Reading an antibody interface, mutant by mutant

An aspartate near the end of a helix was the most distinctive residue of this site, with arginines and a tryptophan from the antibody gathered around it. It belonged to the polymerase nucleotidyl transferase domain-containing protein of Arsenicibacter rosenii, and the binder was an antibody Fv. All structures and binding effects here, however plausible, were computed rather than measured.

Target: MHPIVEQKMASLKQLCEAHKIKSMYLFGSAVDGTFNEQRSDIDFLVRFQDGLRPEEAGQHLLTLQCELEDLFSRKVDLMIERPFRNPYFANSVEATKQMIYAA

Starting design: VH: EVQLVESGGGLVQPGGSLRLSCAASGFTVSDYRMNWVRQAPGKGLEWVSYINRYGGGTYYADSVKGRFTISRDNAKNSLYLQMNSLRAEDTAVYYCARMGGGGPERWAFTHWGQGTLVTVSS VL: DIQLTQSPSSLSASVGDRVTITCQASQDIYSDLNWYQQKPGKAPKLLIYDATSLHTGVPSRFSGSGSGTDFTFTISSLQPEDIATYYCQQDYLVLSLTFGGGTKVEIK

Predicted structure:
Amino acid sequence: MHPIVEQKMASLKQLCEAHKIKSMYLFGSAVDGTFNEQRSDIDFLVRFQDGLRPEEAGQHLLTLQCELEDLFSRKVDLMIERPFRNPYFANSVEATKQMIYAA
Amino acid sequence: EVQLVESGGGLVQPGGSLRLSCAASGFTVSDYRMNWVRQAPGKGLEWVSYINRYGGGTYYADSVKGRFTISRDNAKNSLYLQMNSLRAEDTAVYYCARMGGGGPERWAFTHWGQGTLVTVSS
Amino acid sequence: DIQLTQSPSSLSASVGDRVTITCQASQDIYSDLNWYQQKPGKAPKLLIYDATSLHTGVPSRFSGSGSGTDFTFTISSLQPEDIATYYCQQDYLVLSLTFGGGTKVEIK
Repeated sequence: MHPIVEQKMASLKQLCEAHKIKSMYLFGSAVDGTFNEQRSDIDFLVRFQDGLRPEEAGQHLLTLQCELEDLFSRKVDLMIERPFRNPYFANSVEATKQMIYAA
Repeated sequence: EVQLVESGGGLVQPGGSLRLSCAASGFTVSDYRMNWVRQAPGKGLEWVSYINRYGGGTYYADSVKGRFTISRDNAKNSLYLQMNSLRAEDTAVYYCARMGGGGPERWAFTHWGQGTLVTVSS
Repeated sequence: DIQLTQSPSSLSASVGDRVTITCQASQDIYSDLNWYQQKPGKAPKLLIYDATSLHTGVPSRFSGSGSGTDFTFTISSLQPEDIATYYCQQDYLVLSLTFGGGTKVEIK
């Protein structure tokens, strides 16, 4: 895990709790050692806790993405965990995926 | 010129309610995390609440959680604090404060109003 | 929650003196510490963010140092207009922001 994420883990956990996240994974360059501090986005996969209506989950997703961008001072790609159709992308996710939060 | 002007303070009995307002000018309030910070007479600063840029993220200090509600009105470029179930320990000057924009000082309180006094007393 | 302990709670110094204030965090907060000046009867004013960075328009006699748990705020040459209470504030826990207890600075 790149230090830029590690240094903000306590606030990230606060935000995950506030937005009813069940689990969050970090993946991509922030895990595989290729992170460029001037250029790289930070990539997260999330699952929401059970019982959220779709419109509630959508609002949490949008709000959390904005708040993570504020927290990390850079673009954040926040995705709901699901099977990905692009096999190269799916393999990259599985190879670098690291759980960073569990409710 | 960034300006924040608080209003709505006054004397209120314990258990009462009060609504504070903060009129913002020189910036768009929905572009920034907006905060309430309070200071009891002769005491230090205490963060109370903030609202995120989208308005869907509202956060509170434990001492006020469930009693206070932060909100904003984009049409009036204003921030509000609804205070219910007021207690003597809520007596303070309440400041409206803006956090920094997209810079490294984004979680610091870069701009402050002059404050409004709330007194909770029998 | 993170407790911030400032020392001293008050001090008196002469114009031109070097003034040092410390802030100790109850846990490692990296560099997520800000410093504010509050003159009597006025709102606070941001001086330093991210432990060491001067906010725009702040005189260079003000500086900050430290990381982790131990932080220092320094006025290199105290001026009469620096009479104020100074506060540290952590933003390491962005949903649980806290301030130090303050340090009152007076001129002898």

Binder residues carry HC or LC for heavy or light chain, and unprefixed residues belong to the target. Numbering runs sequentially along each chain, not by an antibody scheme.

The aspartate, D70, formed salt bridges with HC R33 and HC R53, while HC R106 and HC W107 hydrogen-bonded to its backbone. Nearby E67 was hydrogen-bonded to HC N52 and HC Y59. On another helix, LC CDR3 ran along A10, S11, Q14 and L15, and LC D32 paired with K8.

The first mutant was HC G102F/LC L93K, and its predicted effect was favorable for binding. In HC CDR3, the glycine had made no steady contact, whereas phenylalanine lay against the target loop at S73 and R74. The LC CDR3 lysine touched A10 and Q14, as leucine had. The added ring surface was a plausible source of the gain, though neither mutation was tested alone. Both were carried forward.

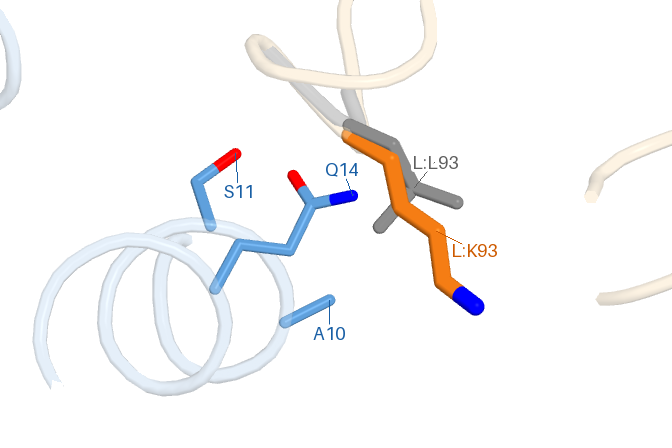
LC L93K beside A10, S11 and Q14, with the old side chain gray, the new one orange and target residues blue. In every panel, a dashed line is a polar contact in that particular model; the text counts only contacts that most of the models share.

The computed effect of HC R106L on binding was neutral. Arginine had hydrogen-bonded to S73 and the backbone of D70 and L71, but sat near the like-charged K8. Leucine simply rested on D70, and HC Y59 picked up L15. Relief from repulsion may have offset the lost bonds. Arginine stayed.

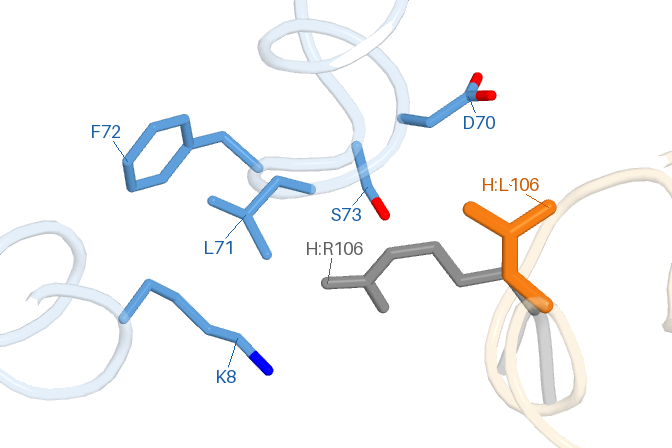
HC R106L with K8, D70, L71, F72 and S73.

It seemed that HC R53L/LC S96G, placed in the best design so far, was very unfavorable to predicted binding. Leucine could not form the HC CDR2 salt bridge with D70, and glycine lacked the hydroxyl that could bond with Q14. No reliable binding position emerged, so either loss might have mattered. Both mutations were dropped.

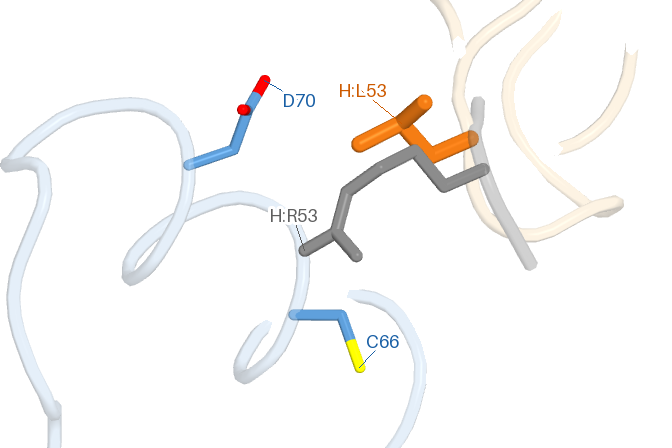
HC R53L with C66 and D70.

The thing to know about HC Y59E/LC Y92F was that it greatly weakened the predicted interaction. HC Y59 had hydrogen-bonded to H19 and E67, and glutamate there would probably repel E67. LC Y92 had touched A10 and bonded to S11 through its backbone, roles that phenylalanine might retain. The complex was too uncertain to confirm this, and the pair was discarded.

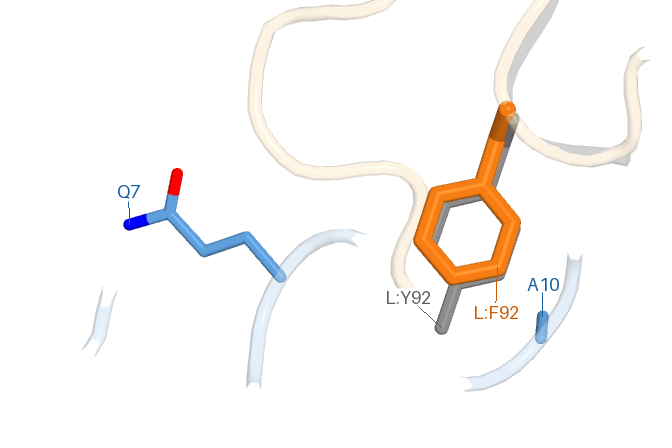
LC Y92F laid onto the earlier design's pose, with Q7 and A10.

For HC Y54F/HC Y59K/LC S96D, the predicted effect was strongly unfavorable, and none was kept. Phenylalanine preserved the ring that had touched C66, but the other mutations replaced the partners of H19, E67 and Q14. Although lysine complemented E67 in charge, it could hardly mimic a rigid tyrosine. Without a dependable model, the causes could not be separated.

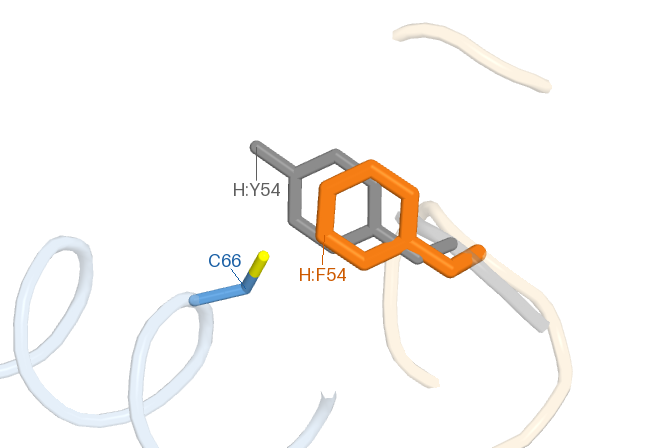
HC Y54F laid onto the earlier design's pose, with C66.

The modelled effect of HC N52D/HC G57D was severely detrimental, and the pair was rejected. In HC CDR2, the asparagine had hydrogen-bonded to E67, and the glycine had grazed T63 and E67. Aspartate normally cannot donate a side-chain hydrogen bond, and both mutations put negative charge near a glutamate. That may explain why the binder found no settled placement.

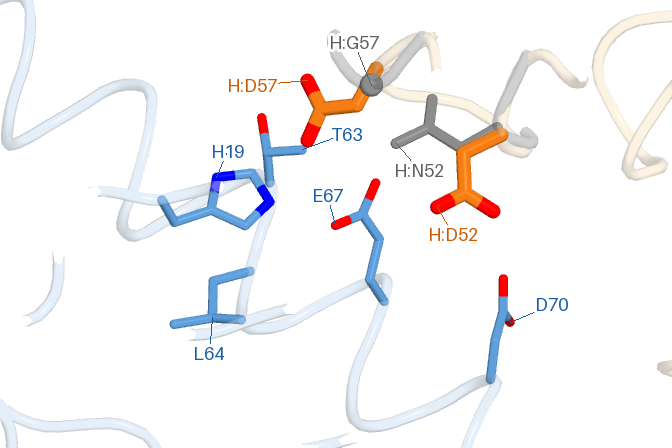
HC N52D/HC G57D laid onto the earlier design's pose, with H19, T63, L64, E67 and D70.

HC N52R on its own also appeared highly unfavorable to predicted binding, and was set aside. Opposite charge did not make arginine a substitute for the asparagine bonded to E67, and no trustworthy complex resulted. Taken with the aspartate mutant, this suggested a position suited to a short, neutral hydrogen-bond donor.

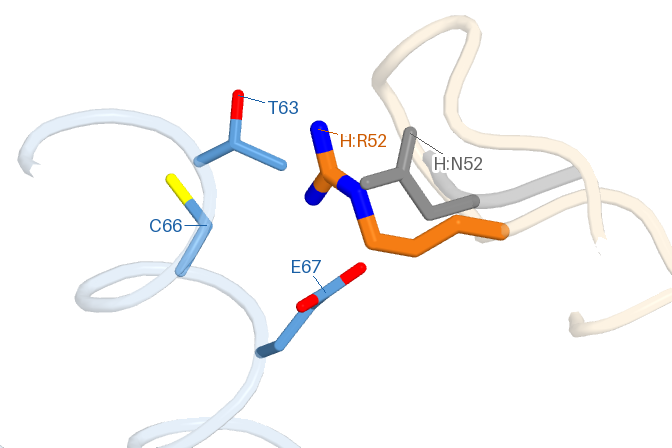
HC N52R with T63, C66 and E67.

The point about LC Y30N/LC S96P was that it sharply weakened the computed interaction. It removed the LC CDR1 ring that lay on Q7 and the serine that bonded to Q14. Proline might also have distorted LC CDR3, though the binding geometry remained unresolved. Neither mutation was retained.

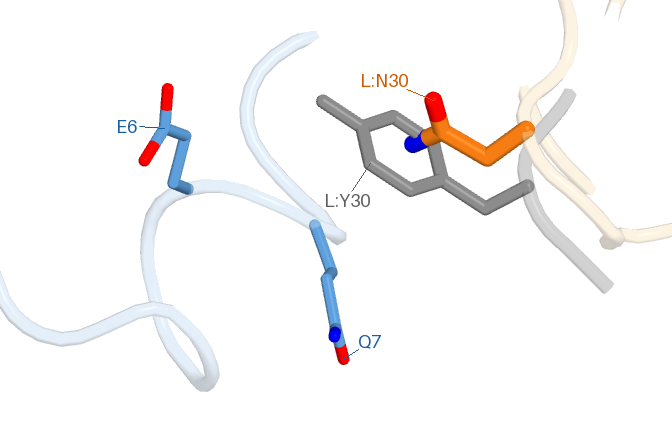
LC Y30N with E6 and Q7.

For HC G56N/HC G57V/LC V94P, the predicted effect was heavily unfavorable, and all were dropped. Both glycines had lightly brushed T63, perhaps with little room for side chains. LC V94 had hydrogen-bonded through its backbone to S11 and Q14, and proline has no backbone NH to donate. These remained inferences, since no clear arrangement was found.

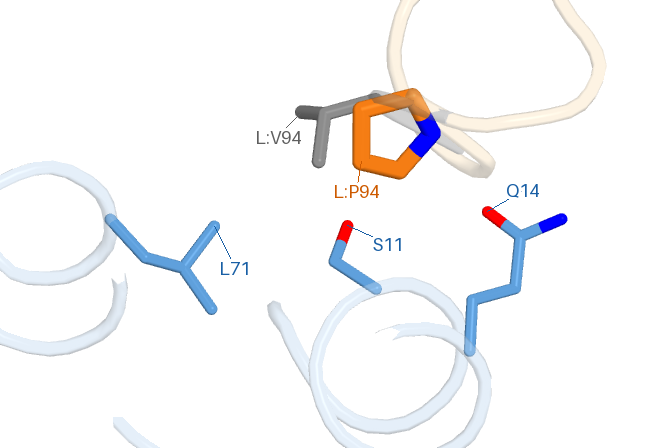
LC V94P with S11, Q14 and L71.

The expected effect of HC G56L/HC Y59R/HC G103F on binding was very detrimental. Bulk replaced a glycine near T63 and another that had no steady contact, while arginine replaced the tyrosine bridging H19 and E67. The model gave no credible complex, and the mutant was discarded. Acidic and basic replacements of HC Y59 had now both fared poorly, though always alongside other mutations.

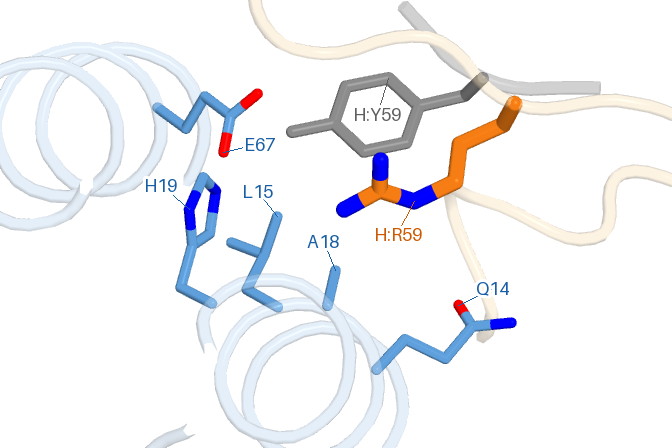
HC Y59R with Q14, L15, A18, H19 and E67.

It seemed that LC V94I was favorable to predicted binding. Isoleucine kept valine's contact with S11 and its backbone bonds to S11 and Q14, and also reached L15 and L71. One extra carbon apparently filled hydrophobic space between the helices without disturbing the loop. This became the best design so far.

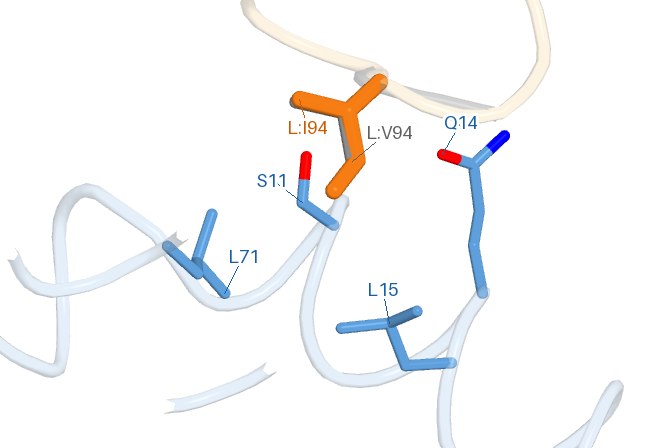
LC V94I with S11, Q14, L15 and L71.

The thing to know about LC L95T was that it drastically weakened the modelled interaction. Leucine had covered Q14 and L15 while its backbone bonded to Q14. Threonine, shorter and more polar, probably could not cover that surface, and the binder's placement became uncertain. Leucine remained.

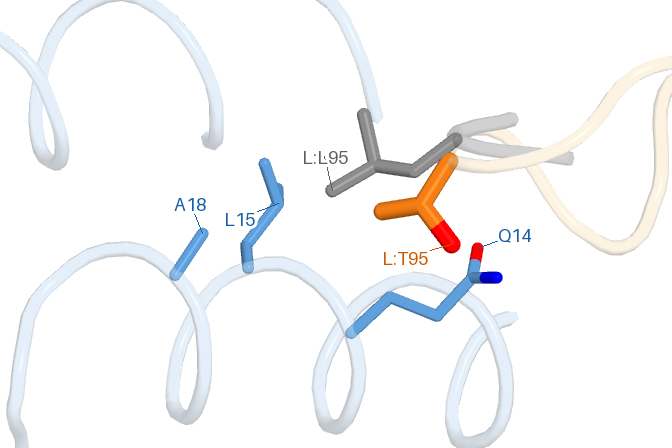
LC L95T laid onto the earlier design's pose, with Q14, L15 and A18.

For HC G57V/LC Y30R, the computed effect was strongly unfavorable. The binder shifted, so that valine met D70 where glycine had skimmed T63 and E67. Arginine gave up tyrosine's contact with Q7 for a salt bridge with D41, close to the like-charged K75. HC Y59 lost its bonds to H19 and E67, and HC N52 no longer nestled against E67. The new salt bridge apparently could not compensate, and the pair was dropped.

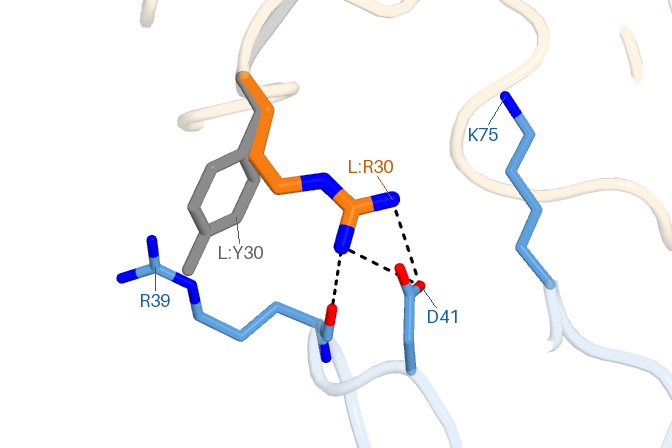
LC Y30R with R39, D41 and K75, the old binder laid onto the new pose.

The predicted effect of LC L95I/LC S96I was severely detrimental. Isoleucine at LC 95 kept leucine's contacts with Q14 and L15, but at LC 96 it only grazed Q14, where serine had formed a hydrogen bond. That loss was the visible suspect, although altered branching at LC 95 could also have contributed. Neither was kept.

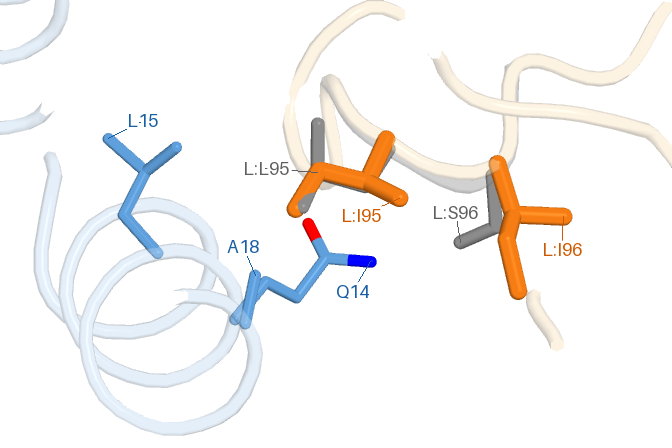
LC L95I/LC S96I with Q14, L15 and A18.

HC G55F/HC W107F/LC Y92T, placed in the best design so far, appeared favorable to predicted binding. HC F55 reached L62 and C66, where glycine had made no steady contact. HC F107 covered D70 and L71 as tryptophan had, and LC T92 kept the backbone bond to S11 but left A10. Elsewhere, HC R53 took over from HC Y54 against C66, HC Y59 gained A18, and LC I94 lost L71. The new hydrophobic contact plausibly helped, but no mutation was isolated. All were carried forward.

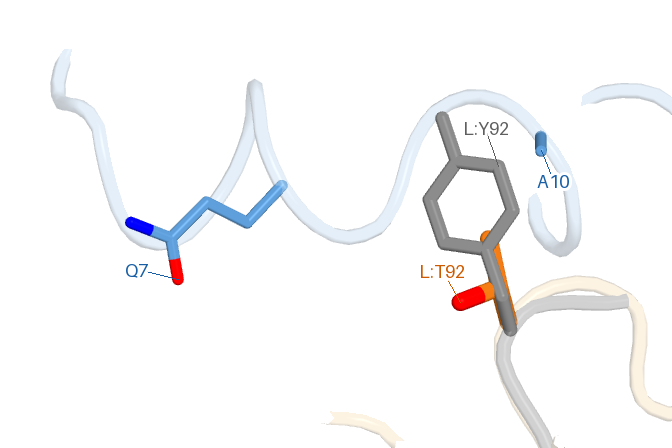
LC Y92T with Q7 and A10.

The point about HC Y54W was that it left the predicted interaction essentially unchanged. Tyrosine by then made only glancing contact with C66, and tryptophan did the same. A larger ring apparently had little to gain there, so tyrosine stayed.

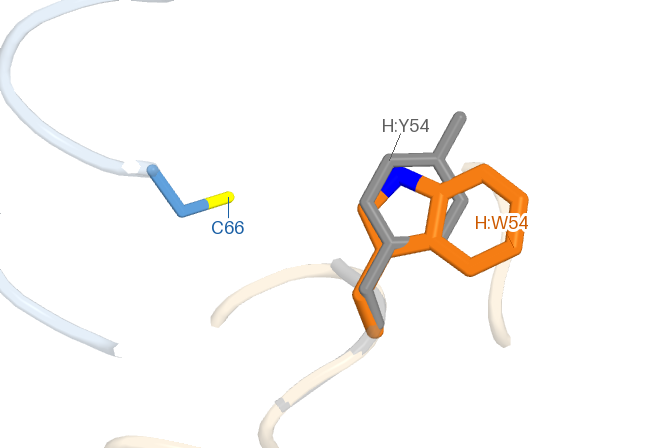
HC Y54W with C66.

For LC Y30G/LC K93D/LC S96N, the modelled effect was highly unfavorable. The binder adopted a different position, with glycine just brushing R39 where tyrosine had rested on Q7. The aspartate and asparagine made no lasting contacts, whereas lysine had met A10 and Q14 and serine had bonded to Q14. Changing these together probably loosened the light chain's hold on that helix, and the mutant was rejected.

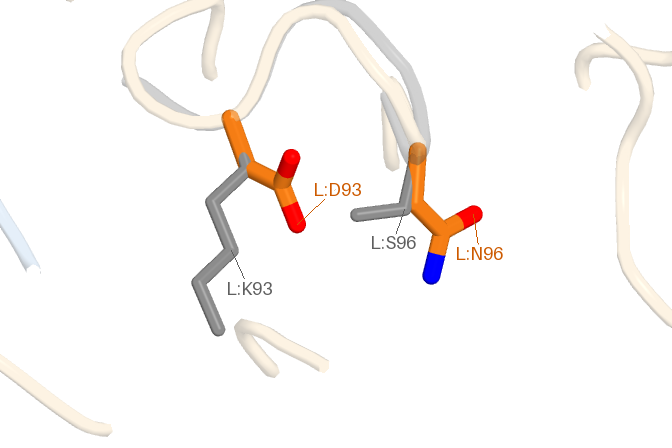
LC K93D/LC S96N, the old binder laid onto the new pose, with no target residue close enough to draw.

The predicted effect of HC F55G/LC Y30N was detrimental. Glycine surrendered the contacts with L62 and C66, while asparagine traded the ring's contact with Q7 for a hydrogen bond to its backbone. HC Y54 returned to C66, HC R53 left it, and HC Y59 lost A18. This fitted a useful role for HC F55 without isolating it. Neither mutation was adopted.

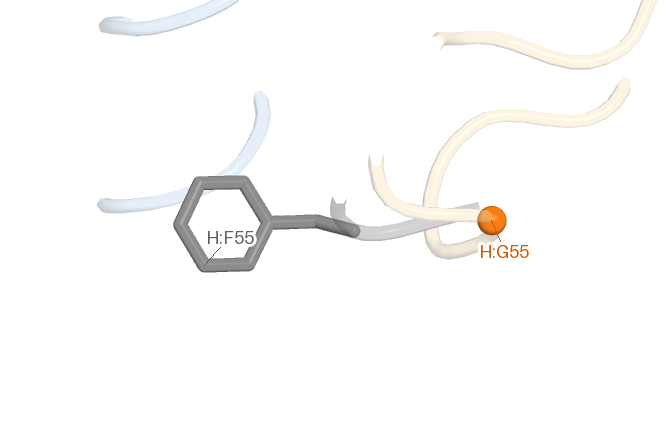
HC F55G, the old binder laid onto the new pose, with no target residue close enough to draw.

The best design overall carried HC G55F/HC G102F/HC W107F/LC Y92T/LC L93K/LC V94I. It was predicted to bind far better than the start, with a confidently modelled interface.

Final design: VH: EVQLVESGGGLVQPGGSLRLSCAASGFTVSDYRMNWVRQAPGKGLEWVSYINRYFGGTYYADSVKGRFTISRDNAKNSLYLQMNSLRAEDTAVYYCARMGGFGPERFAFTHWGQGTLVTVSS VL: DIQLTQSPSSLSASVGDRVTITCQASQDIYSDLNWYQQKPGKAPKLLIYDATSLHTGVPSRFSGSGSGTDFTFTISSLQPEDIATYYCQQDTKILSLTFGGGTKVEIK

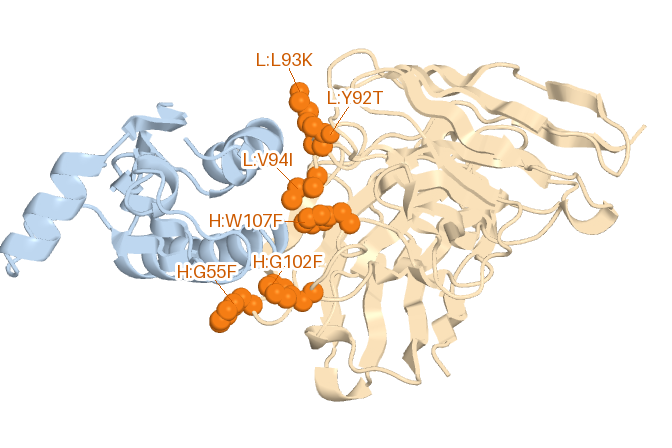
The final complex, with the target pale blue, the binder pale orange and side chains that differ from the start as orange spheres.

For this target, the predictions favored a polar core with hydrophobic contacts around it. Arginines at HC 33 and HC 53 served D70, while a short amide at HC 52 and tyrosine at HC 59 served E67. Along the other helix, the favored arrangement had tyrosine at LC 30, intact LC CDR3 backbone bonds, isoleucine at LC 94, leucine at LC 95 and serine at LC 96 facing Q14. Phenylalanines at HC 55 and HC 102 reached the edges of the site, although their benefit was seen only in combinations.

The predictions disfavored arginine at HC 52 and threonine at LC 95, each tested alone. With less certainty about individual causes, they also argued against acids near E67, charges at HC 59, side chains at HC 56 or HC 57, proline in LC CDR3, and any replacement of LC S96.